The starting design is a 69-residue minibinder that lays a sheet of strands and their connecting loops against helices and loops of phosphoglycolate phosphatase from Haemophilus influenzae. All structures here, and the binding outcomes judged from them, are computed rather than measured.

Target: MNTQFKLIGFDLDGTLVNSLPDLALSVNSALAEFNLPQAPEELVLTWIGNGAPVLIARALDWAKKQTGKVLTETEVKQVTERFNFYYGENLCNVSRLYPNVKETLEILKEKGYVLAVVTNKPTRHVQPVLAAFGIDHLFSEMLGGQSLPAIKPHPAPLYYLCGKFGFEPRQVLFVGDSKNDIIAGHAAGCAVVGLTYGYNYNIPIRESNPDWVFDDFAQLLSIL

Starting binder: MIKIEKLPDDVGYFIEDEDNNLIIEIFKFRFTNEKGERVQRYRISVFDPKKKTRSAIIIDVTESGISIR

Computed backbone of the complex, before any changes:
């Protein structure tokens, strides 16, 4: 057991759950409602990580380049609302936990770590996704994109966890799959694990200089 | 104009200074240090979104006094 760390924070999409197919379906359903082209999954992969408004902004920028169509600010808000509706209908249609995630989280909780989720995913979807995979009860806190005034890569979510649970940043390990996670964790003074299998804009996570790089979620047990 | 948002669980504040385009961020930490002392920590930062710069101070209050770094 590593006595330095007391709390472990986790990203959700691309870290715990492979959510790309359901996210892509929901983006494309929203685009179709506005008579816009369908985006391939490999392109949607590069849009994920900065919250729903940014995801939709990137999708609409791509659609504009395909069609020349420019949406009003009101229409952009409407597309975002329709994405959230479709995604609420498709939270776990084909999404799956990554290998070893549930088993490893159970071991970490049994070892006495406080576990938390920190995601830019819309707050209302966080608990239902975790519950669908039977892992919601393992977490003492779940922060989504609307839980705080700032999201990753801002360090606020990690400072919030420190305040709530009574830990210093050096006692917090953050686990994620994108540069947003590395930047947020290091800005807060936390150590960060980068996972290679998630969503990092087609850039190897090692290039973002995490403190550890792992290919499999179970490798967390080698340092915890 | 000053807009103040209290964070959940009394862990801090975000304070938007609209006139100067600055965000003041206050986080309150309470923990026990390696010597077994109770520490009340305040991390206070000012963020300038236009220049993308942030500076912070840390104030620790213990039984033995107040320190700043």
């Amino acid at each position: 057991m590593n006595t330095q760390f007391k709390l472990i924070g986790f990203d959700l999409d691309g870290t715990l759950v492979n959510s790309l197919p359901d996210l892509a379906l929901s983006v494309n359903s929203a685009l179709a409602e506005f008579n816009l082209p369908q985006a391939p999954e490999e392109l949607v992969l590069t849009w994920i990580g900065n919250g729903a408004p940014v995801l939709i902004a990137r999708a609409l920028d791509w659609a504009k380049k395909q069609t020349g169509k420019v949406l009003t600010e009101t229409e952009v808000k409407q597309v975002t609302e329709r994405f959230n509706f479709y995604y609420g209908e498709n939270l776990c249609n084909v999404s799956r936990l990554y290998p070893n995630v549930k088993e490893t989280l159970e071991i970490l909780k049994e070892k006495g770590y406080v576990l938390a989720v920190v995601t830019n995913k819309p707050t209302r979807h966080v608990q239902p996704v975790l519950a669908a995979f039977g892992i919601d009860h393992l977490f003492s806190e779940m922060l989504g994109g609307q839980s705080l005034p700032a999201i990753k890569p801002h360090p606020a979510p990690l400072y919030y966890l420190c305040g709530k649970f009574g830990f210093e940043p050096r006692q917090v390990l953050f686990v994620g799959d994108s540069k947003n996670d590395i930047i947020a964790g290091h800005a807060a003074g936390c150590a960060v694990v980068g996972l290679t299998y998630g969503y990092n804009y087609n850039i190897p996570i090692r290039e973002s200089n995490p403190d550890w790089v792992f290919d499999d979620f179970a490798q967390l047990l080698s340092i915890l | 104009m000053i807009k103040i948002e209290k964070l959940p669980d009394d862990v801090g504040y975000f304070i938007e200074d609209e006139d100067n385009n600055l965000i003041i961020e206050i986080f309150k930490f309470r923990f026990t240090n390696e010597k077994g002392e109770r520490v009340q920590r305040y991390r206070i930062s000012v963020f300038d979104p236009k220049k993308k710069t942030r500076s912070a101070i840390i104030i620790d209050v213990t039984e033995s006094g107040i320190s700043i770094r």

Every residue numbered above 100 belongs to the target, and the others named belong to the binder. The binder's first loop, including Pro8, Asp9 and Val11, gathers around the target's Tyr160. From the sheet, Phe14 covers Pro149, Ala150, His154 and Ala156, while Phe27, Phe29 and Arg43 meet Tyr159. Glu34 and Arg41 form salt bridges with Arg170 and Glu168. Each design is compared with the template, the best design so far.

Design 1 combines Pro8Phe and Arg43Ile. The loop proline rests on Leu148 and Tyr160, and the strand arginine lies against Tyr159 and hydrogen-bonds to it. Should the pair be adopted, the target is predicted to be held far more weakly. No reliable pose emerges. Lost loop rigidity or the missing hydrogen bond could be responsible.

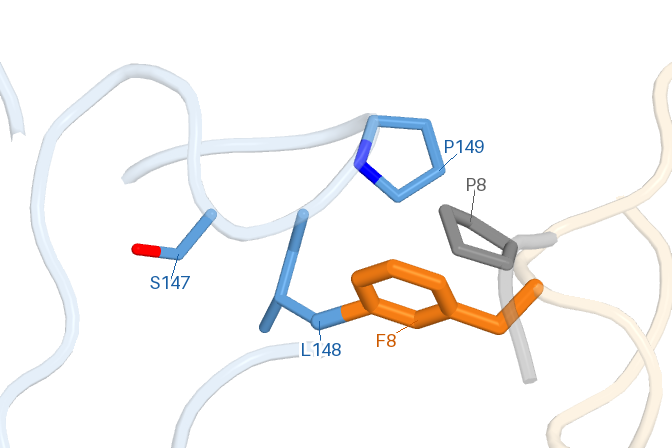
Pro8Phe near Ser147, Leu148 and Pro149, with the old binder overlaid on the new pose, the old side chain gray, the new one orange and target residues blue. These views use one predicted model apiece and draw its polar contacts as dashes; the description keeps to bonds found in a majority of the models.

Design 2 makes Phe31His, on a strand against Glu168, and Arg54Asn, in a loop hydrogen-bonded to His154. With these, the modelled association seems to deteriorate. The binder's placement becomes uncertain, perhaps because the smaller side chains cannot reach the same partners.

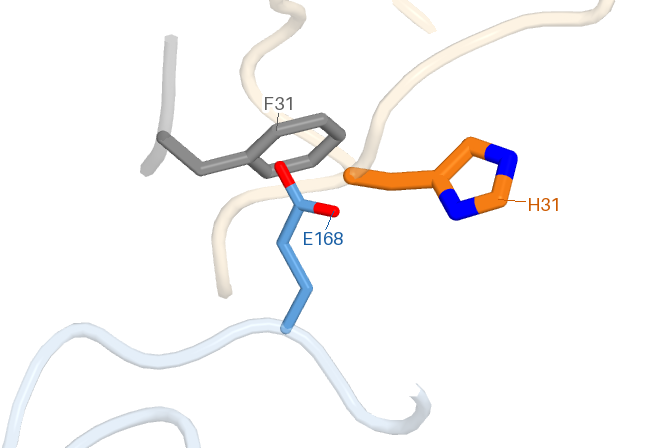
Phe31His beside Glu168, with the old binder overlaid.

Design 3 carries Phe14Tyr, Glu25Phe and Gln40Arg, all in strands. Phe14 covers the patch around Ala150, Glu25 hydrogen-bonds to His154, and Gln40 has no lasting contact. In the prediction, the binder holds the target about as firmly, so the template stays. Tyr14 keeps only Pro149, while Phe25 takes over the patch. One ring appears to stand in for another.

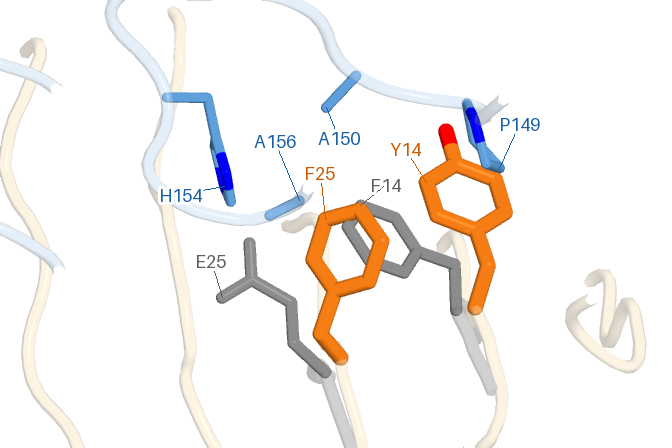
Glu25Phe and Phe14Tyr with Pro149, Ala150, His154 and Ala156.

Design 4 pairs Phe31Asn with Arg43Tyr, altering the contacts with Glu168 and Tyr159 respectively. The call is that predicted binding is down. No dependable pose shows why, though asparagine offers less packing surface and tyrosine may not reproduce arginine's flexible reach.

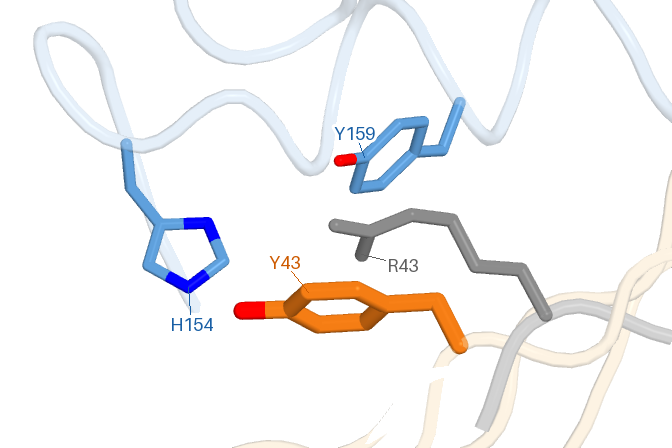
Arg43Tyr with His154 and Tyr159.

Design 5 makes Glu5Leu, Arg30Gln, Glu34Tyr and Arg54Thr. Glu5 leans on Pro149, Arg30 grazes Gly166 and Phe167, Glu34 pairs with Arg170, and Arg54 bonds to His154. Relative to the template, the set seems to disfavor the modelled complex. Leu5 keeps Pro149, and Thr54 finds Tyr159 and the backbone of Ala187. The lost Arg170 salt bridge and lost packing by Pro8, Asp9 and Phe14 may outweigh the gains.

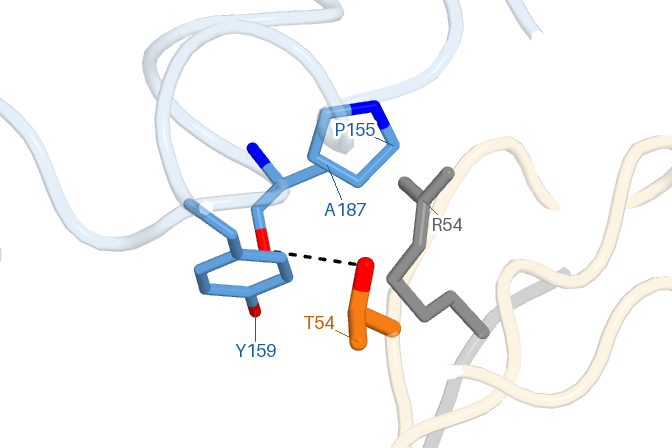
Arg54Thr with Pro155, Tyr159 and Ala187, with the old binder overlaid.

Design 6 brings Glu5Thr, Phe27Tyr and Phe47Arg into the sheet. Glu5 touches Pro149, Phe27 lies on Ala156 and Tyr159, and Phe47 has no stable partner. If these are introduced, binding is expected to improve slightly, and this becomes the template. Thr5 and Tyr27 keep the old contacts, Arg47 brushes His154, and Arg54 loses its bond there. Keeping a ring at 27 probably preserves the fit, but the contacts do not explain the gain.

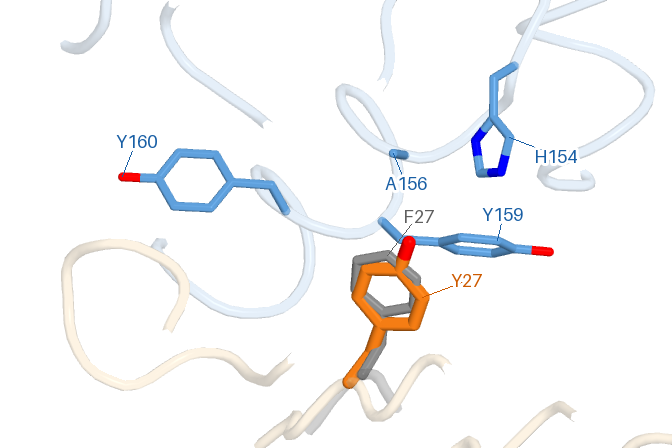
Phe27Tyr with His154, Ala156, Tyr159 and Tyr160.

Design 7 puts Asp9Asn and Val11Thr in the first loop. Asp9 hydrogen-bonds to Tyr160 and pairs with Lys164, but sits near the like-charged Glu141. Val11 rests on Tyr160, Gly163 and Lys164. Should both be adopted, the target is predicted to be held about as tightly, and neither is kept. These similarly sized side chains preserve the packing and hydrogen bond. Relief of repulsion may offset the salt bridges lost at Lys164 and, farther off, Arg170.

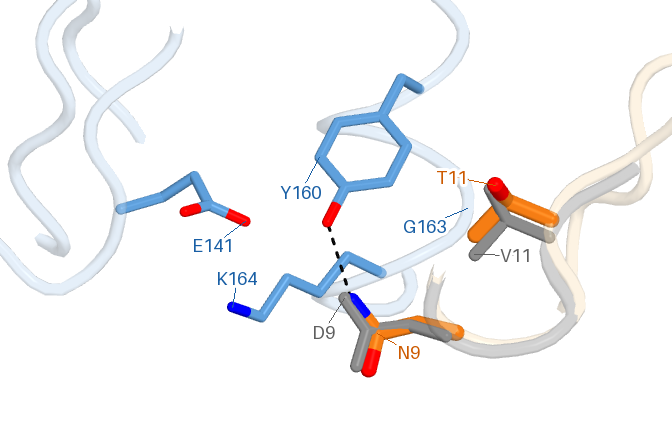
Asp9Asn and Val11Thr with Glu141, Tyr160, Gly163 and Lys164.

Design 8 makes Pro8Ala, over Leu148 and Tyr160, and Tyr27Phe, over Ala156 and Tyr159. With these, the computed association seems to worsen, and the pose is unresolved. Since Phe27 sat well in the starting design, a more flexible loop is the likelier cause.

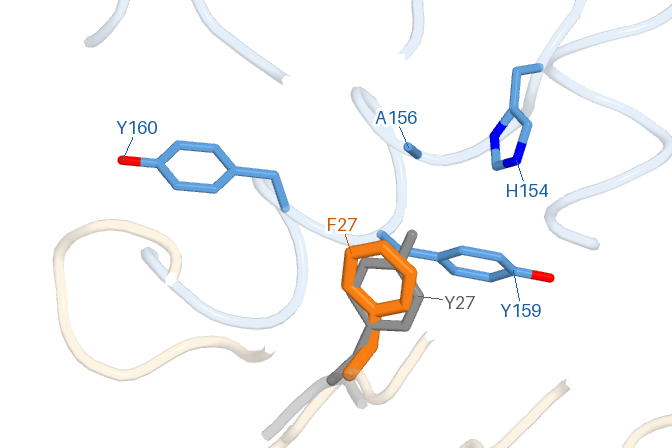
Tyr27Phe with His154, Ala156, Tyr159 and Tyr160.

Design 9 combines Asp9Trp, Tyr27Asp and Glu34Gln, replacing the charged partners of Lys164 and Arg170 and a ring on Tyr159. The modelled binder holds the target far less firmly and has no trustworthy placement. Removing salt bridges while putting a carboxylate against a largely nonpolar patch is plausibly costly.

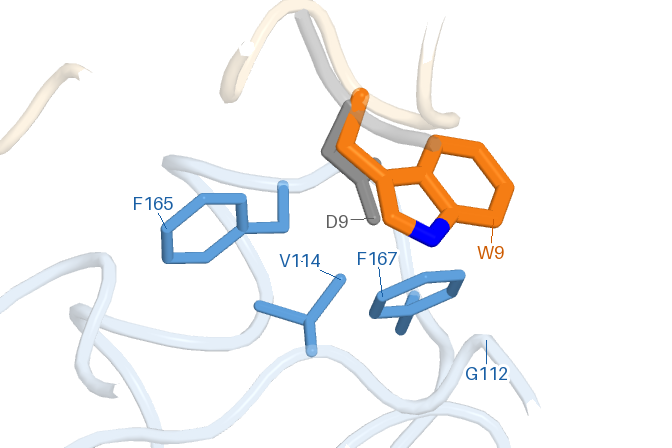
Asp9Trp with Gly112, Val114, Phe165 and Phe167, with the old binder overlaid.

Design 10 makes Thr5Glu at the Pro149 contact, Pro8Ser at Leu148 and Tyr160, and Tyr27Phe at Ala156 and Tyr159. The call is that predicted binding is sharply down. There is no settled pose. Glu5 and Phe27 only restore starting residues, so suspicion falls on the flexible, polar serine.

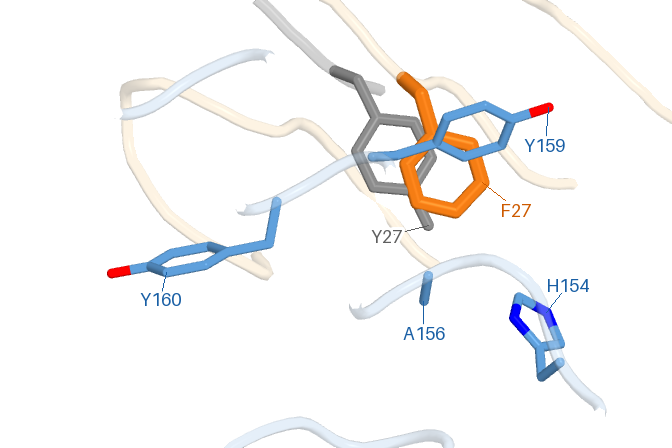
Tyr27Phe beside His154, Ala156, Tyr159 and Tyr160.

Design 11 applies Lys52Pro and Thr53Ser to loop residues with no lasting target contact. Relative to the template, they seem to leave computed complex formation about the same, and are set aside. Ser53 skims Pro153, His154, Pro155 and Ala187. Gains elsewhere, including a salt bridge from Arg41 to Glu168, may balance packing lost by Asp9, Tyr27 and Phe31.

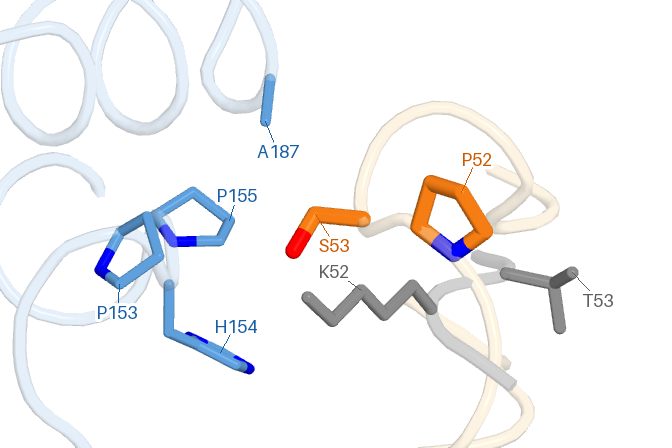
Thr53Ser and Lys52Pro with Pro153, His154, Pro155 and Ala187, with the old binder overlaid.

Design 12 pairs Pro8Asn with Arg41His. Pro8 sits on Leu148 and Tyr160, while Arg41 only grazes Glu168 in this template. If both are introduced, binding is expected to weaken greatly. The binder finds no clear position, and loss of the proline's shape is again a plausible reason.

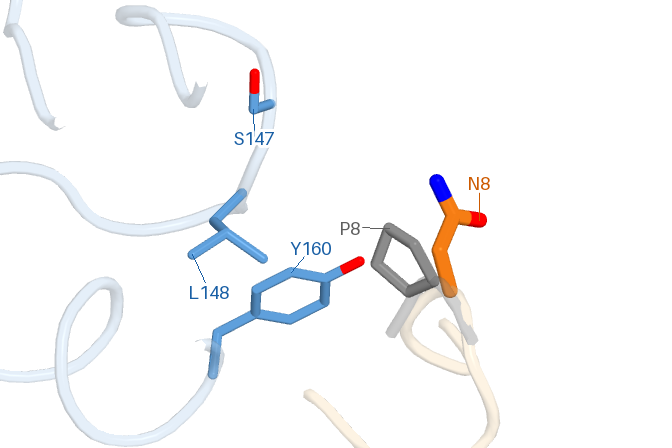
Pro8Asn with Ser147, Leu148 and Tyr160.

Design 13 joins Val11Thr, on Tyr160, Gly163 and Lys164, with Lys52Pro, where the lysine has no regular partner. Should they be adopted, the target is predicted to be held more tightly, and this becomes the template. Thr11 keeps valine's contacts and Pro52 brushes His154. Asp9 now also leans on Tyr160, Thr53 meets Pro153, and Arg41 pairs with Glu168. Proline may steady its loop, but each replacement earlier appeared in a neutral pair, so neither earns sole credit.

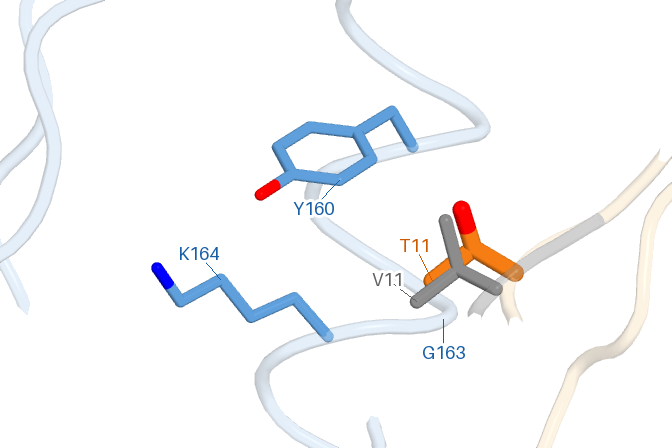
Val11Thr with Tyr160, Gly163 and Lys164.

Design 14 makes Asp9Asn, at Tyr160 and Lys164, and Ser45Val, at a strand position without steady contact. With these, the modelled association seems to hold, and the template is unchanged. Asn9 keeps the Tyr160 hydrogen bond and Val45 finds no partner. Packing lost by Pro8, Phe14 and Phe29 may cancel any benefit from removing the charge near Glu141.

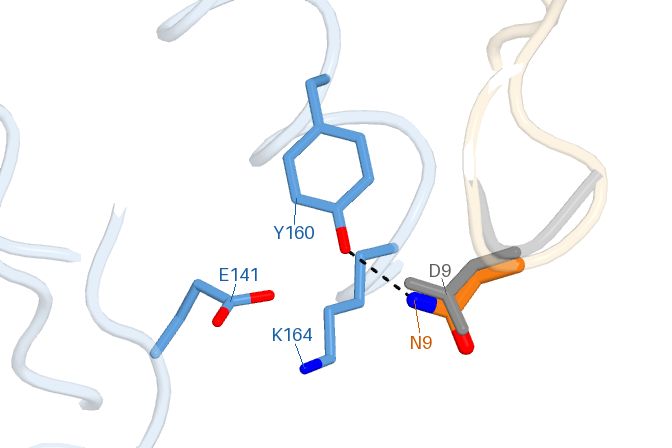
Asp9Asn with Glu141, Tyr160 and Lys164.

Design 15 combines Asp9Asn and Arg41Met, replacing the salt-bridge partners of Lys164 and Glu168. In the prediction, the binder holds the target more firmly, and both replacements enter the template. Asn9 still bonds to Tyr160, while Met41 makes no lasting contact, so these bridges appear dispensable. Less repulsion from Glu141 may help, but both earlier designs with Asp9Asn were neutral, and the contacts leave the difference unexplained.

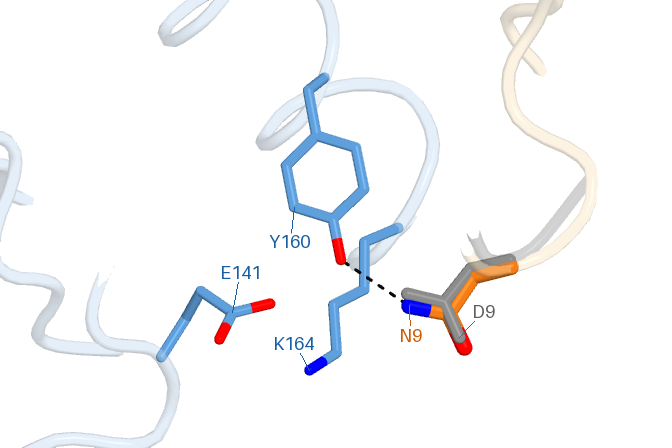
Asp9Asn beside Glu141, Tyr160 and Lys164.

Design 16 carries Ile23Thr, Ser55Ala, Ala56Leu and Ile58Thr. Of the old residues, only Ile58, on the last strand, reaches the target, lightly touching Tyr159. The call is that predicted binding is up, and this becomes the template. None of the new side chains engages the target steadily, but Thr53 gains Ile183. The effect may be indirect, through the seating of that loop.

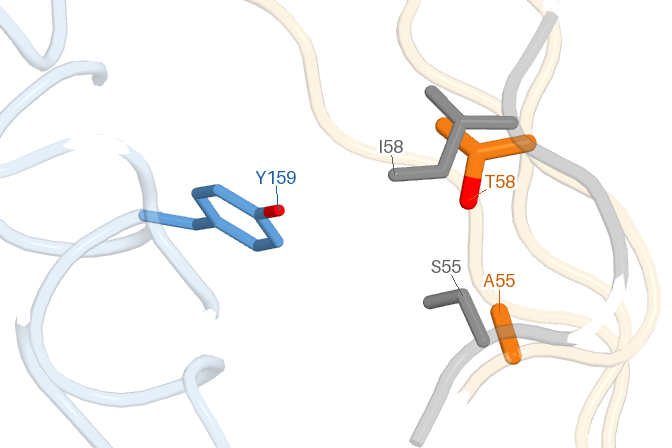
Ile58Thr and Ser55Ala with Tyr159.

Design 17 makes Pro8Ile, on Leu148 and Tyr160, and Thr11Asn, on Tyr160, Gly163 and Lys164. Relative to the template, the pair seems to disfavor the modelled complex strongly. Ile8 keeps proline's partners, whereas Asn11 retains only Tyr160. The loop may need proline's backbone constraint, the compact branching of valine or threonine at 11, or both.

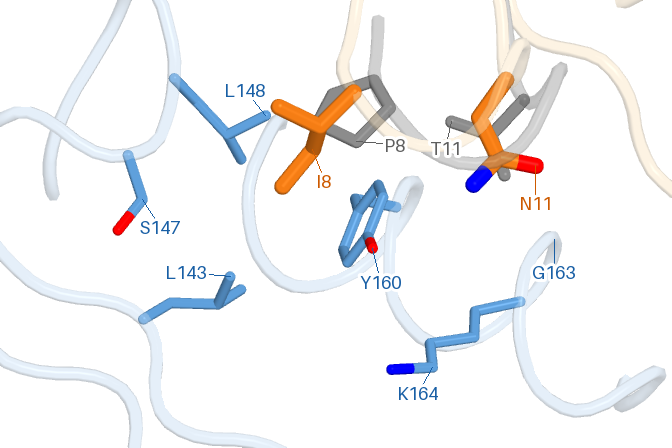
Pro8Ile and Thr11Asn with Leu143, Ser147, Leu148, Tyr160, Gly163 and Lys164.

Design 18 combines Pro8Ser, Tyr27Lys, Pro52Lys and Thr53Ser. Pro8 meets Leu148 and Tyr160, Tyr27 covers Ala156 and Tyr159, Pro52 now rests on His154, and Thr53 touches Pro153 and Ile183. If these are introduced, binding is expected to weaken greatly. No convincing pose remains, possibly because two loops lose their prolines while a charge replaces a central ring.

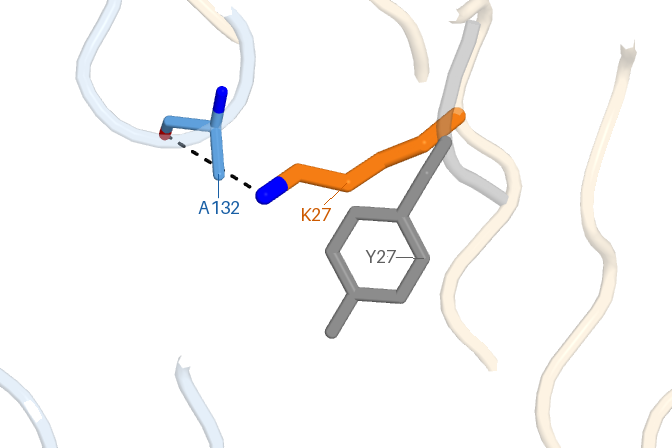
Tyr27Lys with Ala132, with the old binder overlaid.

Design 19 makes Thr11Gly, Tyr27Leu, Phe29Glu and Arg47Phe. Thr11 and Tyr27 lie along the helix bearing Tyr159 and Tyr160, and Phe29 covers Tyr159, Cys162 and Pro169. Arg47 by now hydrogen-bonds to His154 and lies against it and Pro155. Should the set be adopted, the target is predicted to be held far more weakly. The pose is uncertain, but stripping packing from the helix and placing a charge on a nonpolar patch are likely costs.

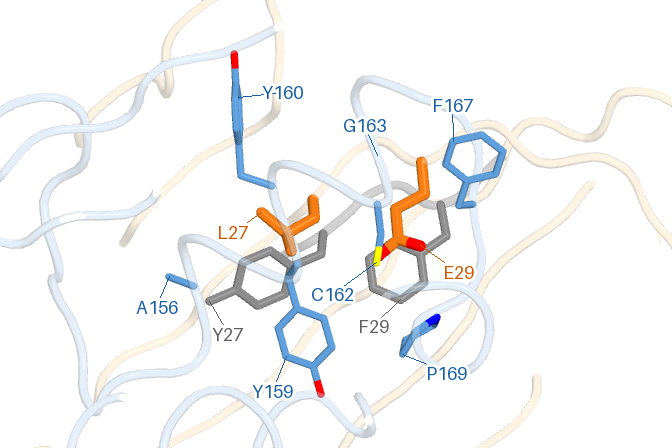
Phe29Glu and Tyr27Leu with Ala156, Tyr159, Tyr160, Cys162, Gly163, Phe167 and Pro169.

Design 16 is the best overall, with a confidently modelled interface and far better predicted binding than the start. It carries Glu5Thr, Asp9Asn, Val11Thr, Ile23Thr, Phe27Tyr, Arg41Met, Phe47Arg, Lys52Pro, Ser55Ala, Ala56Leu and Ile58Thr.

Final binder: MIKITKLPNDTGYFIEDEDNNLTIEIYKFRFTNEKGERVQMYRISVRDPKKPTRALITIDVTESGISIR

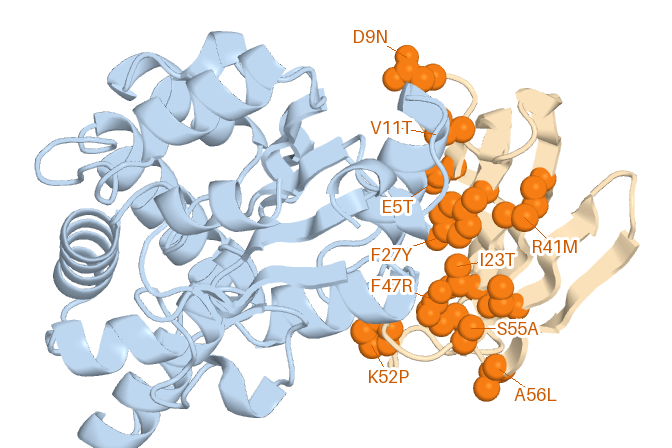
The final complex, with the target pale blue, the binder pale orange and side chains that differ from the start as orange spheres.

The predictions favor a binder that covers the target's Tyr159 and Tyr160 and the neighboring loop from Leu148 to His154. Around Tyr160, that means proline at binder position 8, a small hydrogen-bonding residue at 9, and threonine or valine at 11. Around Tyr159, it means aromatic rings at 27 and 29 and arginine at 43. The target loop takes a phenylalanine from 14, or alternatively 25. In the best design, Glu25, Arg47 and Pro52 surround His154, Thr53 reaches Pro153 and Ile183, and Phe31 and Glu34 hold the edge at Glu168 and Arg170.

The salt bridges from positions 9 and 41 appear optional. The predictions disfavor every design that replaces Pro8, puts a charge at 27 or 29, or gives up Phe31 or Arg43. Those replacements always came with others, so their individual costs remain inferences.